The target is the small subunit of acetolactate synthase isozyme 2.

Target sequence: MMQHQVNVSARFNPETLERVLRVVRHRGFHVCSMNMAAASDAQNINIELTVASPRSVDLLFSQLNKLVDVAHVAICQSTTTSQQIRA

Starting minibinder sequence: SLSEREIEIVKSKIRALIRYVAEEAEEAGEEEEESGAEMEVSPNEIIVHAPKALIERILEKLLDPYEELLKRSRETTLRLEVDERDGTLTITFQ

This is the structural model for those sequences.
Amino acid sequence: MMQHQVNVSARFNPETLERVLRVVRHRGFHVCSMNMAAASDAQNINIELTVASPRSVDLLFSQLNKLVDVAHVAICQSTTTSQQIRA
Amino acid sequence: SLSEREIEIVKSKIRALIRYVAEEAEEAGEEEEESGAEMEVSPNEIIVHAPKALIERILEKLLDPYEELLKRSRETTLRLEVDERDGTLTITFQ
Repeated sequence: MMQHQVNVSARFNPETLERVLRVVRHRGFHVCSMNMAAASDAQNINIELTVASPRSVDLLFSQLNKLVDVAHVAICQSTTTSQQIRA
Repeated sequence: SLSEREIEIVKSKIRALIRYVAEEAEEAGEEEEESGAEMEVSPNEIIVHAPKALIERILEKLLDPYEELLKRSRETTLRLEVDERDGTLTITFQ
């Protein structure tokens, strides 16, 4: 099981968060935590998600980028740190 | 930063949201588990105890009450933590 930090910059629409979270759920990820803050652009919101799944994050990243209200998606490299460093 | 009055307004909206989501799940035929949610409310924190599926639906709709916070203060952040094992959602206002 791996955790990923997924940062989404999106337009501030009422349904934006719903669409983001539905993609996360449909790809088999669950949300461990979320932080929402206004972006410096008044029309955008920053959504920082920590999600967990045994699946690769690649499809999640691709599908989040296809959402019309999403301007940017960044995946911070997740850590199963000891395995990643000492393999 | 938010005043006590502004925080209470948002807490009321979040309580209403939670009830709405629970009723929506029952109408959609997705009410197999307990549809109710229990809340513990403090000055800067709301703790919600509810089934995992209900918590996920609550998360999906939190932008509405967060938008109300931003109308009052653009510096406000909303942090959420989910413990799916015991069905706990913690909402923190900053």

All structures and all effects on binding described here were computed, and none was measured.

The first variant, with asparagine in place of the binder's Arg79, ranked higher than the starting design and became the reference. Arg79, on the third strand, had only grazed target Ser33, Met34 and Asn35, and asparagine stayed just as loosely near the latter two. These contacts did not explain the gain.

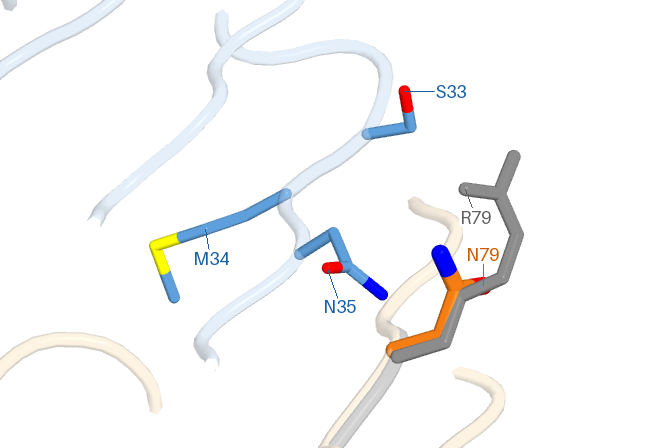
Asparagine in place of Arg79 near target Ser33, Met34 and Asn35, with the old side chain gray, the new one orange and target residues blue. In every panel, a dashed line is a polar contact in that particular model; only those that persist from model to model count as bonds in the text.

Tyrosine for Leu78, valine for both Leu80 and Glu81, and phenylalanine for Glu84 were together computed to be strongly unfavorable, and the reference stood. The two leucines had rested against target Met36 and Met34, respectively, and formed backbone hydrogen bonds with them. In the variant the binder shifted: Tyr78 left the interface, Val80 lost its pairing, and Phe84 now bonded to the backbone of target Met34. Binder Val82 also lost its backbone bond to target Cys32. The paired strands had apparently slipped out of register.

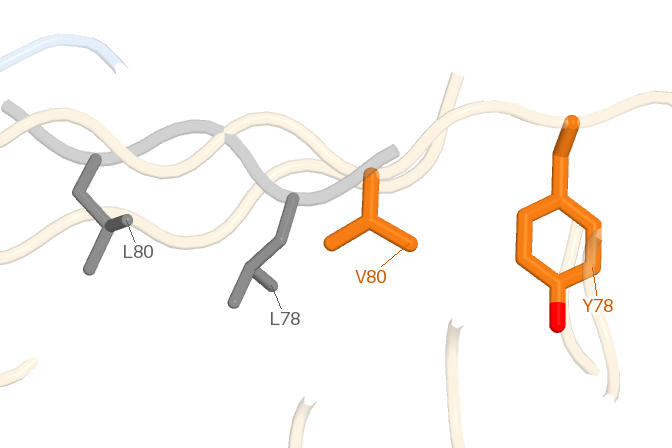
Valine in place of Leu80 and tyrosine in place of Leu78, with the old binder laid onto the new pose.

A variant with glycine in place of Glu34 and methionine in place of Leu59 ranked higher, and both substitutions were kept. Binder loop position 34 had no lasting contact in either form. On the second helix, Leu59 had brushed target Leu17 and Leu21, whereas methionine settled against target Val31. Its longer, flexible side chain may have suited that nonpolar surface, although it was not tested alone. Binder Asn79 also gained a hydrogen bond to the backbone of target Met34.

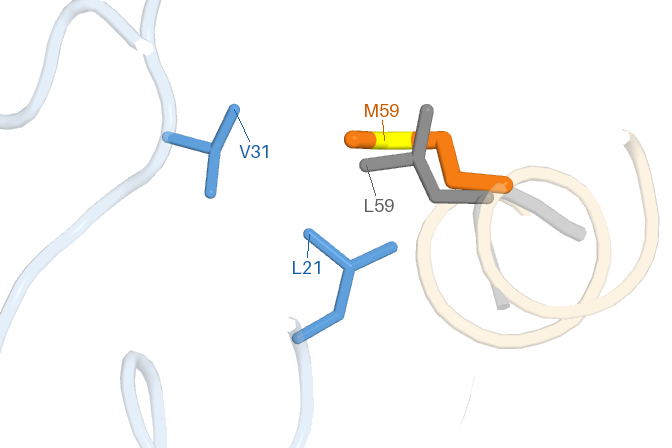
Methionine in place of Leu59, with target Leu21 and Val31.

Alanine for Leu63, proline for Arg74, alanine for Thr76 and phenylalanine for Leu80 were jointly predicted to be advantageous, giving a new reference. Phe80 kept the backbone bond to target Met34 and extended its side-chain contacts to target Leu21, Val31 and Ser33. Ala63 lay against target Pro14 and Leu17, where leucine had met Phe12 and Leu17, and binder Tyr66 now reached Phe12. Pro74 gave up a hydrogen bond to the backbone of target Ala39, while position 76 remained peripheral. Better nonpolar fit may have outweighed the lost polar contacts, but no single substitution could be credited.

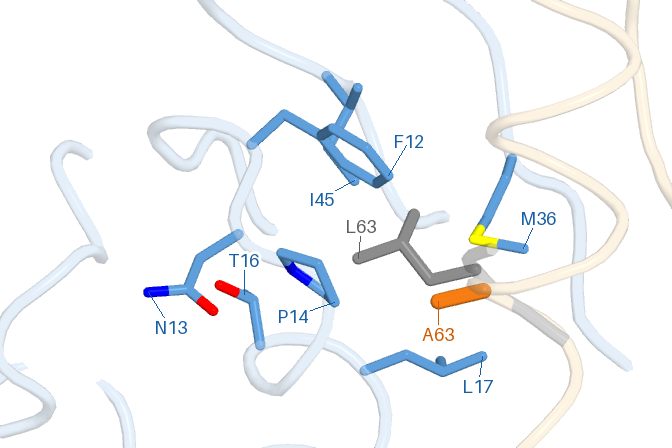
Alanine in place of Leu63, with target residues including Phe12, Pro14 and Leu17.

Arginine in place of Glu60, with proline in place of Glu84, left the rank essentially unchanged and was not adopted. Glu60 had formed salt bridges with target Arg22 and Arg25 while lying near the like-charged Glu18. Arginine reversed these charge relationships but still leaned on target Glu18 and Leu21. Pro84 lost a hydrogen bond to target His30. The mixed charge around position 60 may explain why the reversal cost so little.

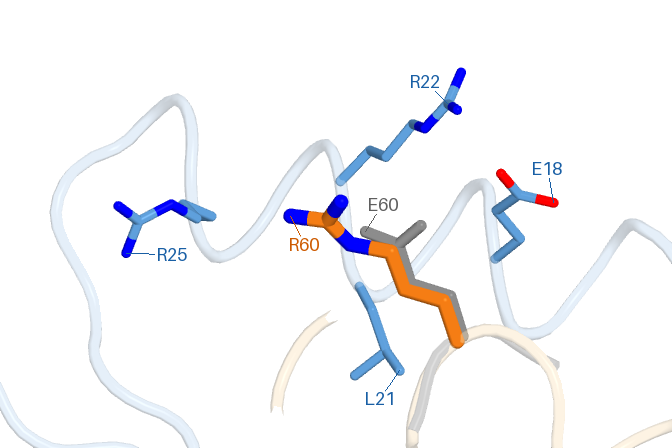
Arginine in place of Glu60, among target Glu18, Leu21, Arg22 and Arg25.

Asparagine in place of Gln94 was computed to be neutral, and the reference was retained. Neither amide made lasting contact with the target from this C-terminal position.

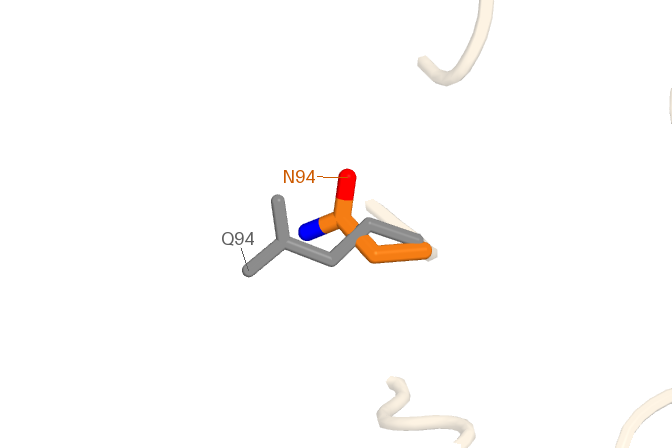
Asparagine in place of Gln94, with no target residue close enough to be drawn.

Glutamine in place of Leu62 was predicted to be severely damaging and was discarded. Leucine, on the second helix, had only skirted target Leu17 and Met36; glutamine lay loosely near Pro14 and Glu18. Elsewhere, binder Glu60 lost its salt bridge to target Arg22, and binder Leu70 moved against target Met36 and Ala37. The light contacts at position 62 could hardly account for the penalty, which may have reflected a reseating of the helix.

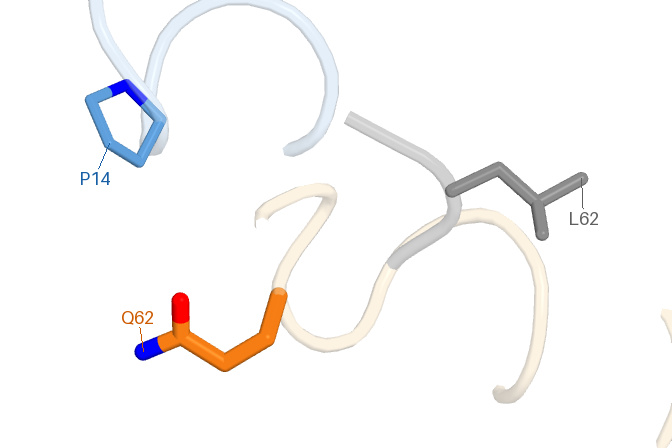
Glutamine in place of Leu62 near target Pro14, with the old binder laid onto the new pose.

The variant combining arginine for Lys52, methionine for Leu78, and aspartate for both Asn79 and Glu81 ranked far lower and was set aside. Arg52 gained a hydrogen bond to target His30, Met78 preserved leucine's contacts with target Met36, and position 81 stayed marginal. Asp79, however, lay against target Asn35 without asparagine's bond to the Met34 backbone, and binder Met59 lost target Val31. Unlike asparagine, aspartate has no side-chain hydrogen-bond donor, which may have mattered, but these modest changes left the size of the drop unexplained.

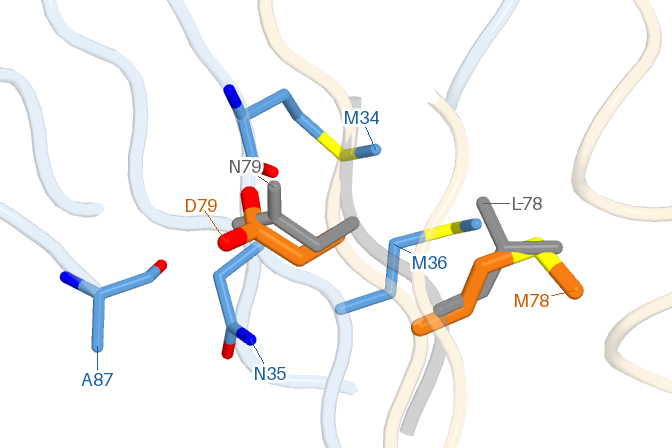
Methionine in place of Leu78 and aspartate in place of Asn79, with target residues including Met34, Asn35 and Met36.

Isoleucine in place of Thr77 and arginine in place of Asn79 were predicted to be tolerated, without displacing the reference. Ile77 loosened threonine's contact with target Ala37, Arg79 lost the bond to the target Met34 backbone, and binder Leu78 eased away from the side chain of target Met36. Asparagine's earlier advantage over arginine thus seemed to depend on its surroundings.

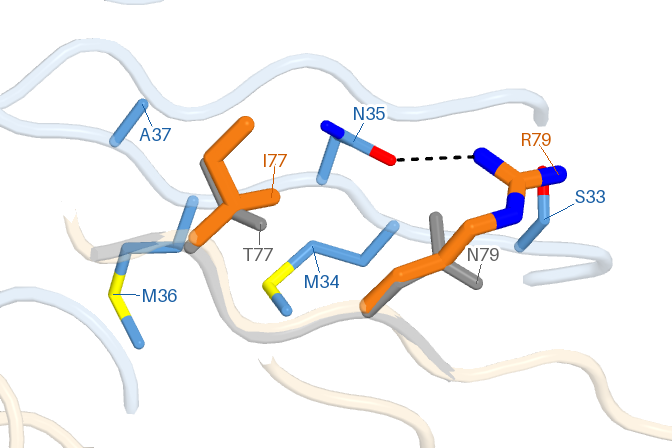
Isoleucine in place of Thr77 and arginine in place of Asn79, beside target residues Ser33 through Ala37.

With glutamine for Glu56 and aspartate for Glu81, the rank was about the same, and neither was kept. Gln56 gave up a salt bridge to target Arg25, Asp81 remained at the fringe of target Cys32 and Ser33, and binder Met59 again lost target Val31. The salt bridge appeared dispensable, and neither Asp81 nor the lost Val31 contact seemed sufficient to explain the earlier drop involving both.

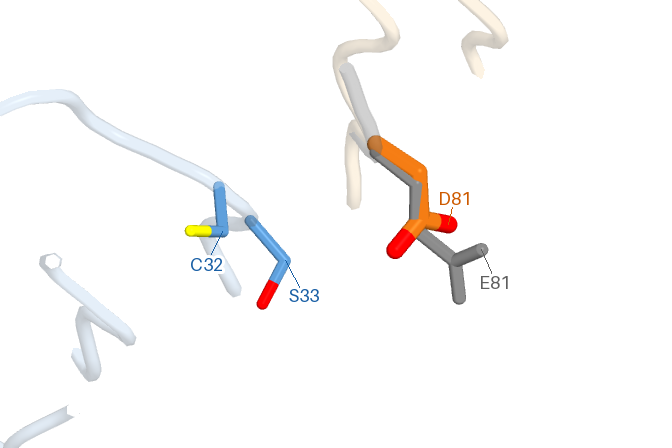
Aspartate in place of Glu81, near target Cys32 and Ser33.

Serine for Tyr66, tyrosine for Pro74, glutamine for Thr77 and methionine for Leu78 were computed to be highly unfavorable as a set, so the reference remained. Tyr66 had covered target Phe12, Met36 and Ala37 and hydrogen-bonded to the Ala38 backbone; serine lost all of this. The binder shifted, and Tyr74 took over much the same patch. Met78 held on to target Met36, while Gln77 drew back from target Ala37. An aromatic ring supplied from the loop apparently could not stand in for one on the helix, although the other substitutions may have contributed.

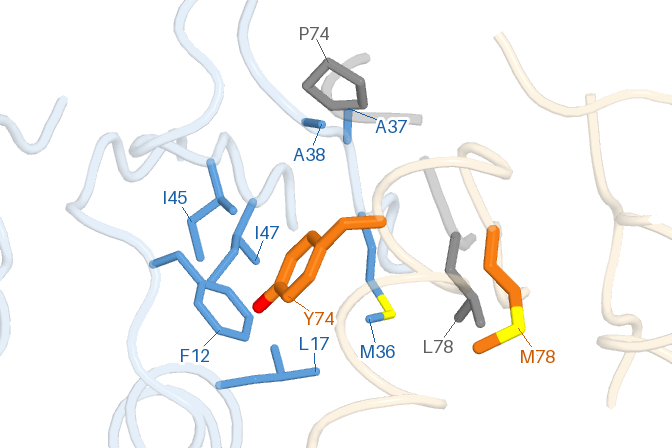
Tyrosine in place of Pro74 and methionine in place of Leu78, with the old binder laid onto the new pose and target residues including Phe12, Met36 and Ala38.

Isoleucine in place of the binder's Ala37 made no appreciable difference to the rank and was not retained. This position on the first strand had no persistent target contact with either side chain.

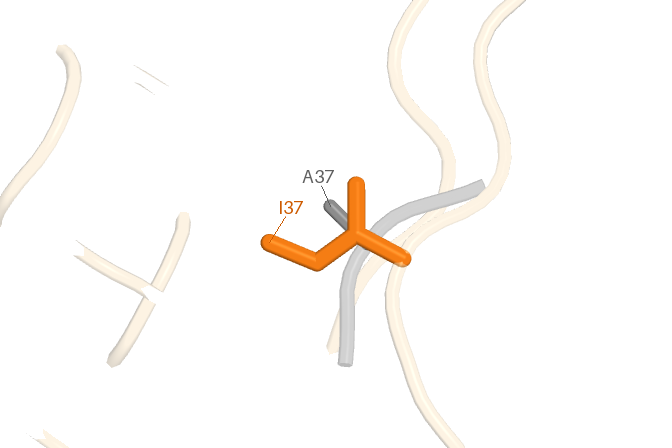
Isoleucine in place of binder Ala37, with no target residue close enough to be drawn.

Serine for Leu62, isoleucine for Leu70, arginine for Lys71 and asparagine for Gln94 were together computed to be favorable, and this variant became the reference. Ile70 sat against target Ala38, which leucine had merely brushed. Ser62 made only light contacts, and positions 71 and 94 stayed off the interface. Binder Lys52 gained a hydrogen bond to target His30, Met59 reached target Met34, and Lys61 formed a salt bridge with target Glu18, while Glu60 moved away from that like charge. The helix may have been better seated overall. Since serine was accepted here, polarity alone was unlikely to explain the result with glutamine at 62.

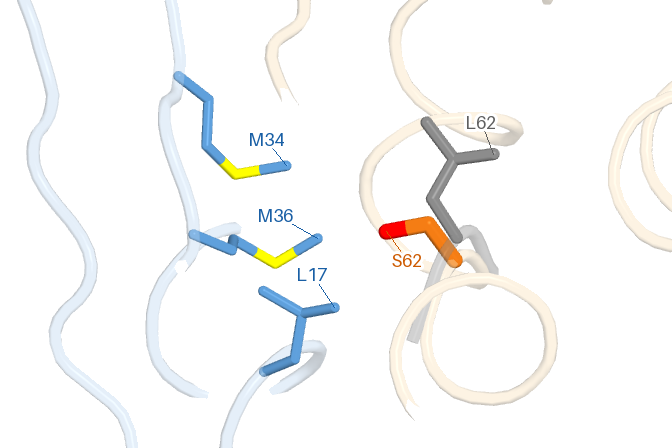
Serine in place of Leu62, with target Leu17, Met34 and Met36.

A variant carrying alanine for Glu27, arginine for Leu54, proline for Ile70 and glycine for Glu75 ranked lower and was dropped. Pro70 kept the contact with target Ala38, and the other substituted positions lay away from the target. The contacts offered no clear cause, though proline, lacking a backbone amide hydrogen, may have disturbed the second helix.

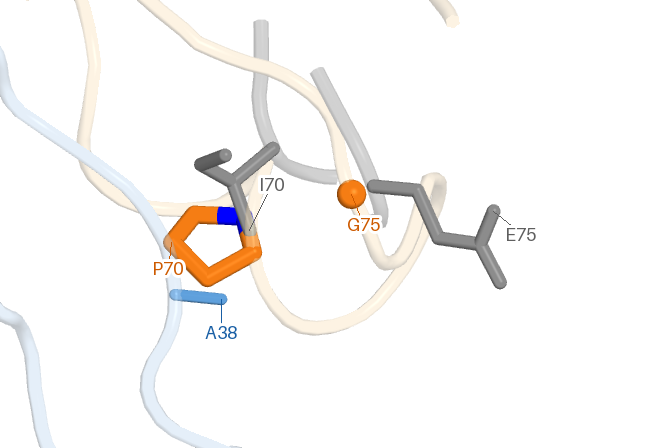
Proline in place of Ile70 and glycine in place of Glu75, with target Ala38.

Aspartate for Met59, lysine for Glu67, glutamate for Phe80 and serine for Glu84 were predicted to be severely damaging in combination, and none was kept. Met59 and Phe80 had together covered target Val31, Met34 and Met36, while Glu67 lay against target Phe12 and Glu84 just reached His30. The variant could not be placed reliably on the target, so its contacts were unknown. The cost of burying carboxylates against a nonpolar surface was a plausible cause.

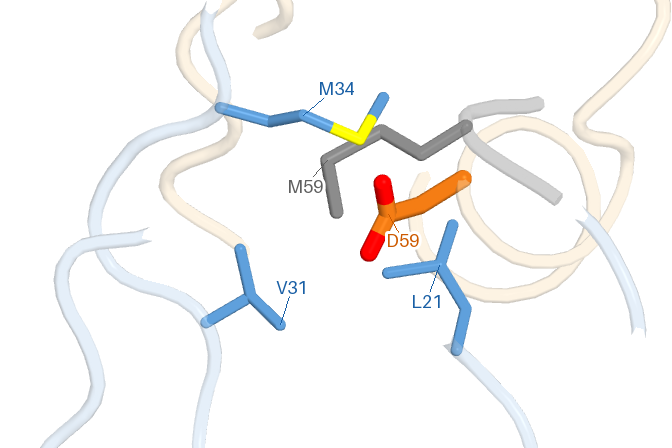
Aspartate in place of Met59, with the variant laid onto the earlier design's pose near target Leu21, Val31 and Met34.

Lysine in place of Glu60, paired with tryptophan in place of Phe80, ranked far below the reference, which was retained. Lys60 lost the salt bridges to target Arg22 and Arg25 and the close contact with Leu21. Trp80 kept phenylalanine's contacts with target Met34 and Met36, but binder Met59 lost Met34. Because a positive charge at 60 had been tolerated before, crowding by the larger ring or the loss of Leu21 may have mattered more than charge.

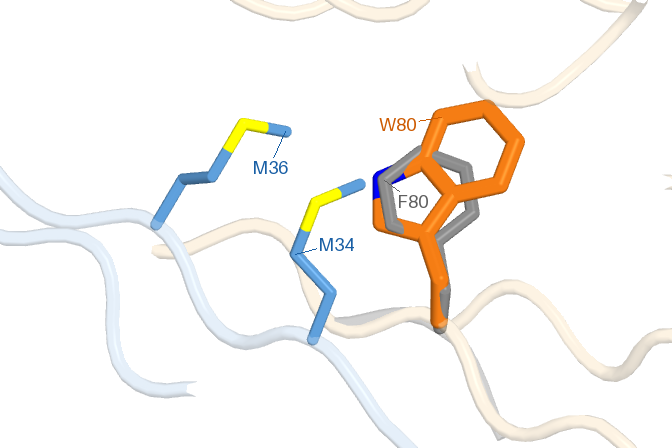
Tryptophan in place of Phe80, with target Met34 and Met36.

Arginine for Glu60, tryptophan for Glu67, leucine for Asn79 and tyrosine for Glu81 were computed to be unfavorable together and were not carried forward. Arg60 still touched target Leu21 but exchanged the salt bridges for a like charge beside Arg22. Trp67 met target Phe12 as glutamate had, Leu79 replaced a hydrogen bond to target Asn35 with simple contact, and Tyr81 reached target Ser33. Binder Ile70 lost target Ala38. The added bulk apparently did not repay these losses.

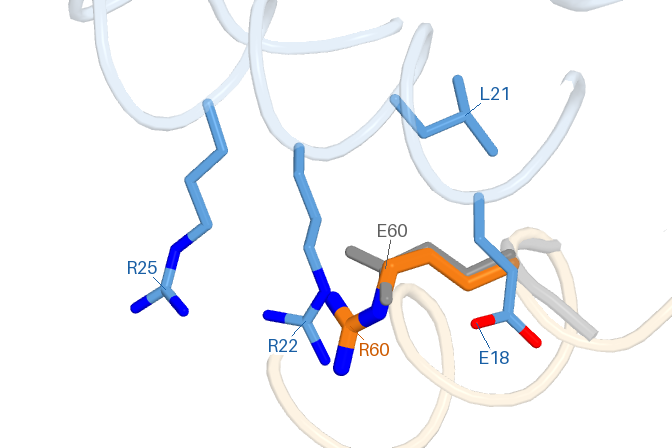
Arginine in place of Glu60, beside target Glu18, Leu21, Arg22 and Arg25.

The best design overall was the variant that introduced Ser62, Ile70, Arg71 and Asn94, on top of the inherited Gly34, Met59, Ala63, Pro74, Ala76, Asn79 and Phe80. It ranked far higher than the start, and its interface was predicted with confidence.

Final sequence: SLSEREIEIVKSKIRALIRYVAEEAEEAGEEEEGSGAEMEVSPNEIIVHAPKALIERIMEKSADPYEELIRRSPEATLNFEVDERDGTLTITFN

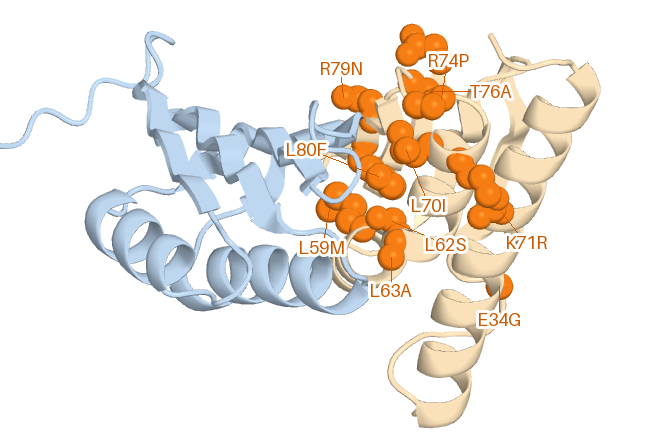
The final complex, with the target pale blue, the binder pale orange and side chains that differ from the start as orange spheres.

The predictions favored a binder that paired a strand with the target and laid a helix over the adjacent nonpolar surface. Binder Leu78, Phe80 and Val82 formed backbone hydrogen bonds with target Met36, Met34 and Cys32, respectively, and added nonpolar side-chain contacts. Leucine at 78 and phenylalanine at 80 were the best-supported choices, with an amide at 79 a context-dependent benefit. The favored helix offered a flexible nonpolar Met59 to target Val31 and Met34, a small Ala63 to Phe12 and Pro14, an aromatic Tyr66 to Phe12, Met36 and Ile45 with a hydrogen bond to the Ala38 backbone, and a branched Ile70 to Ala38. At the rim, binder Glu60 paired with target Arg22 and Arg25, Lys61 with Glu18, and Lys52 with His30, although individual salt bridges seemed negotiable.

The clearest single substitution to avoid was glutamine at 62. The predictions also disfavored combinations that slipped the strand register, removed Tyr66, replaced Leu78, placed acids at 59 and 80, enlarged Phe80 to tryptophan or put proline at 70, though none of these changes was tested alone.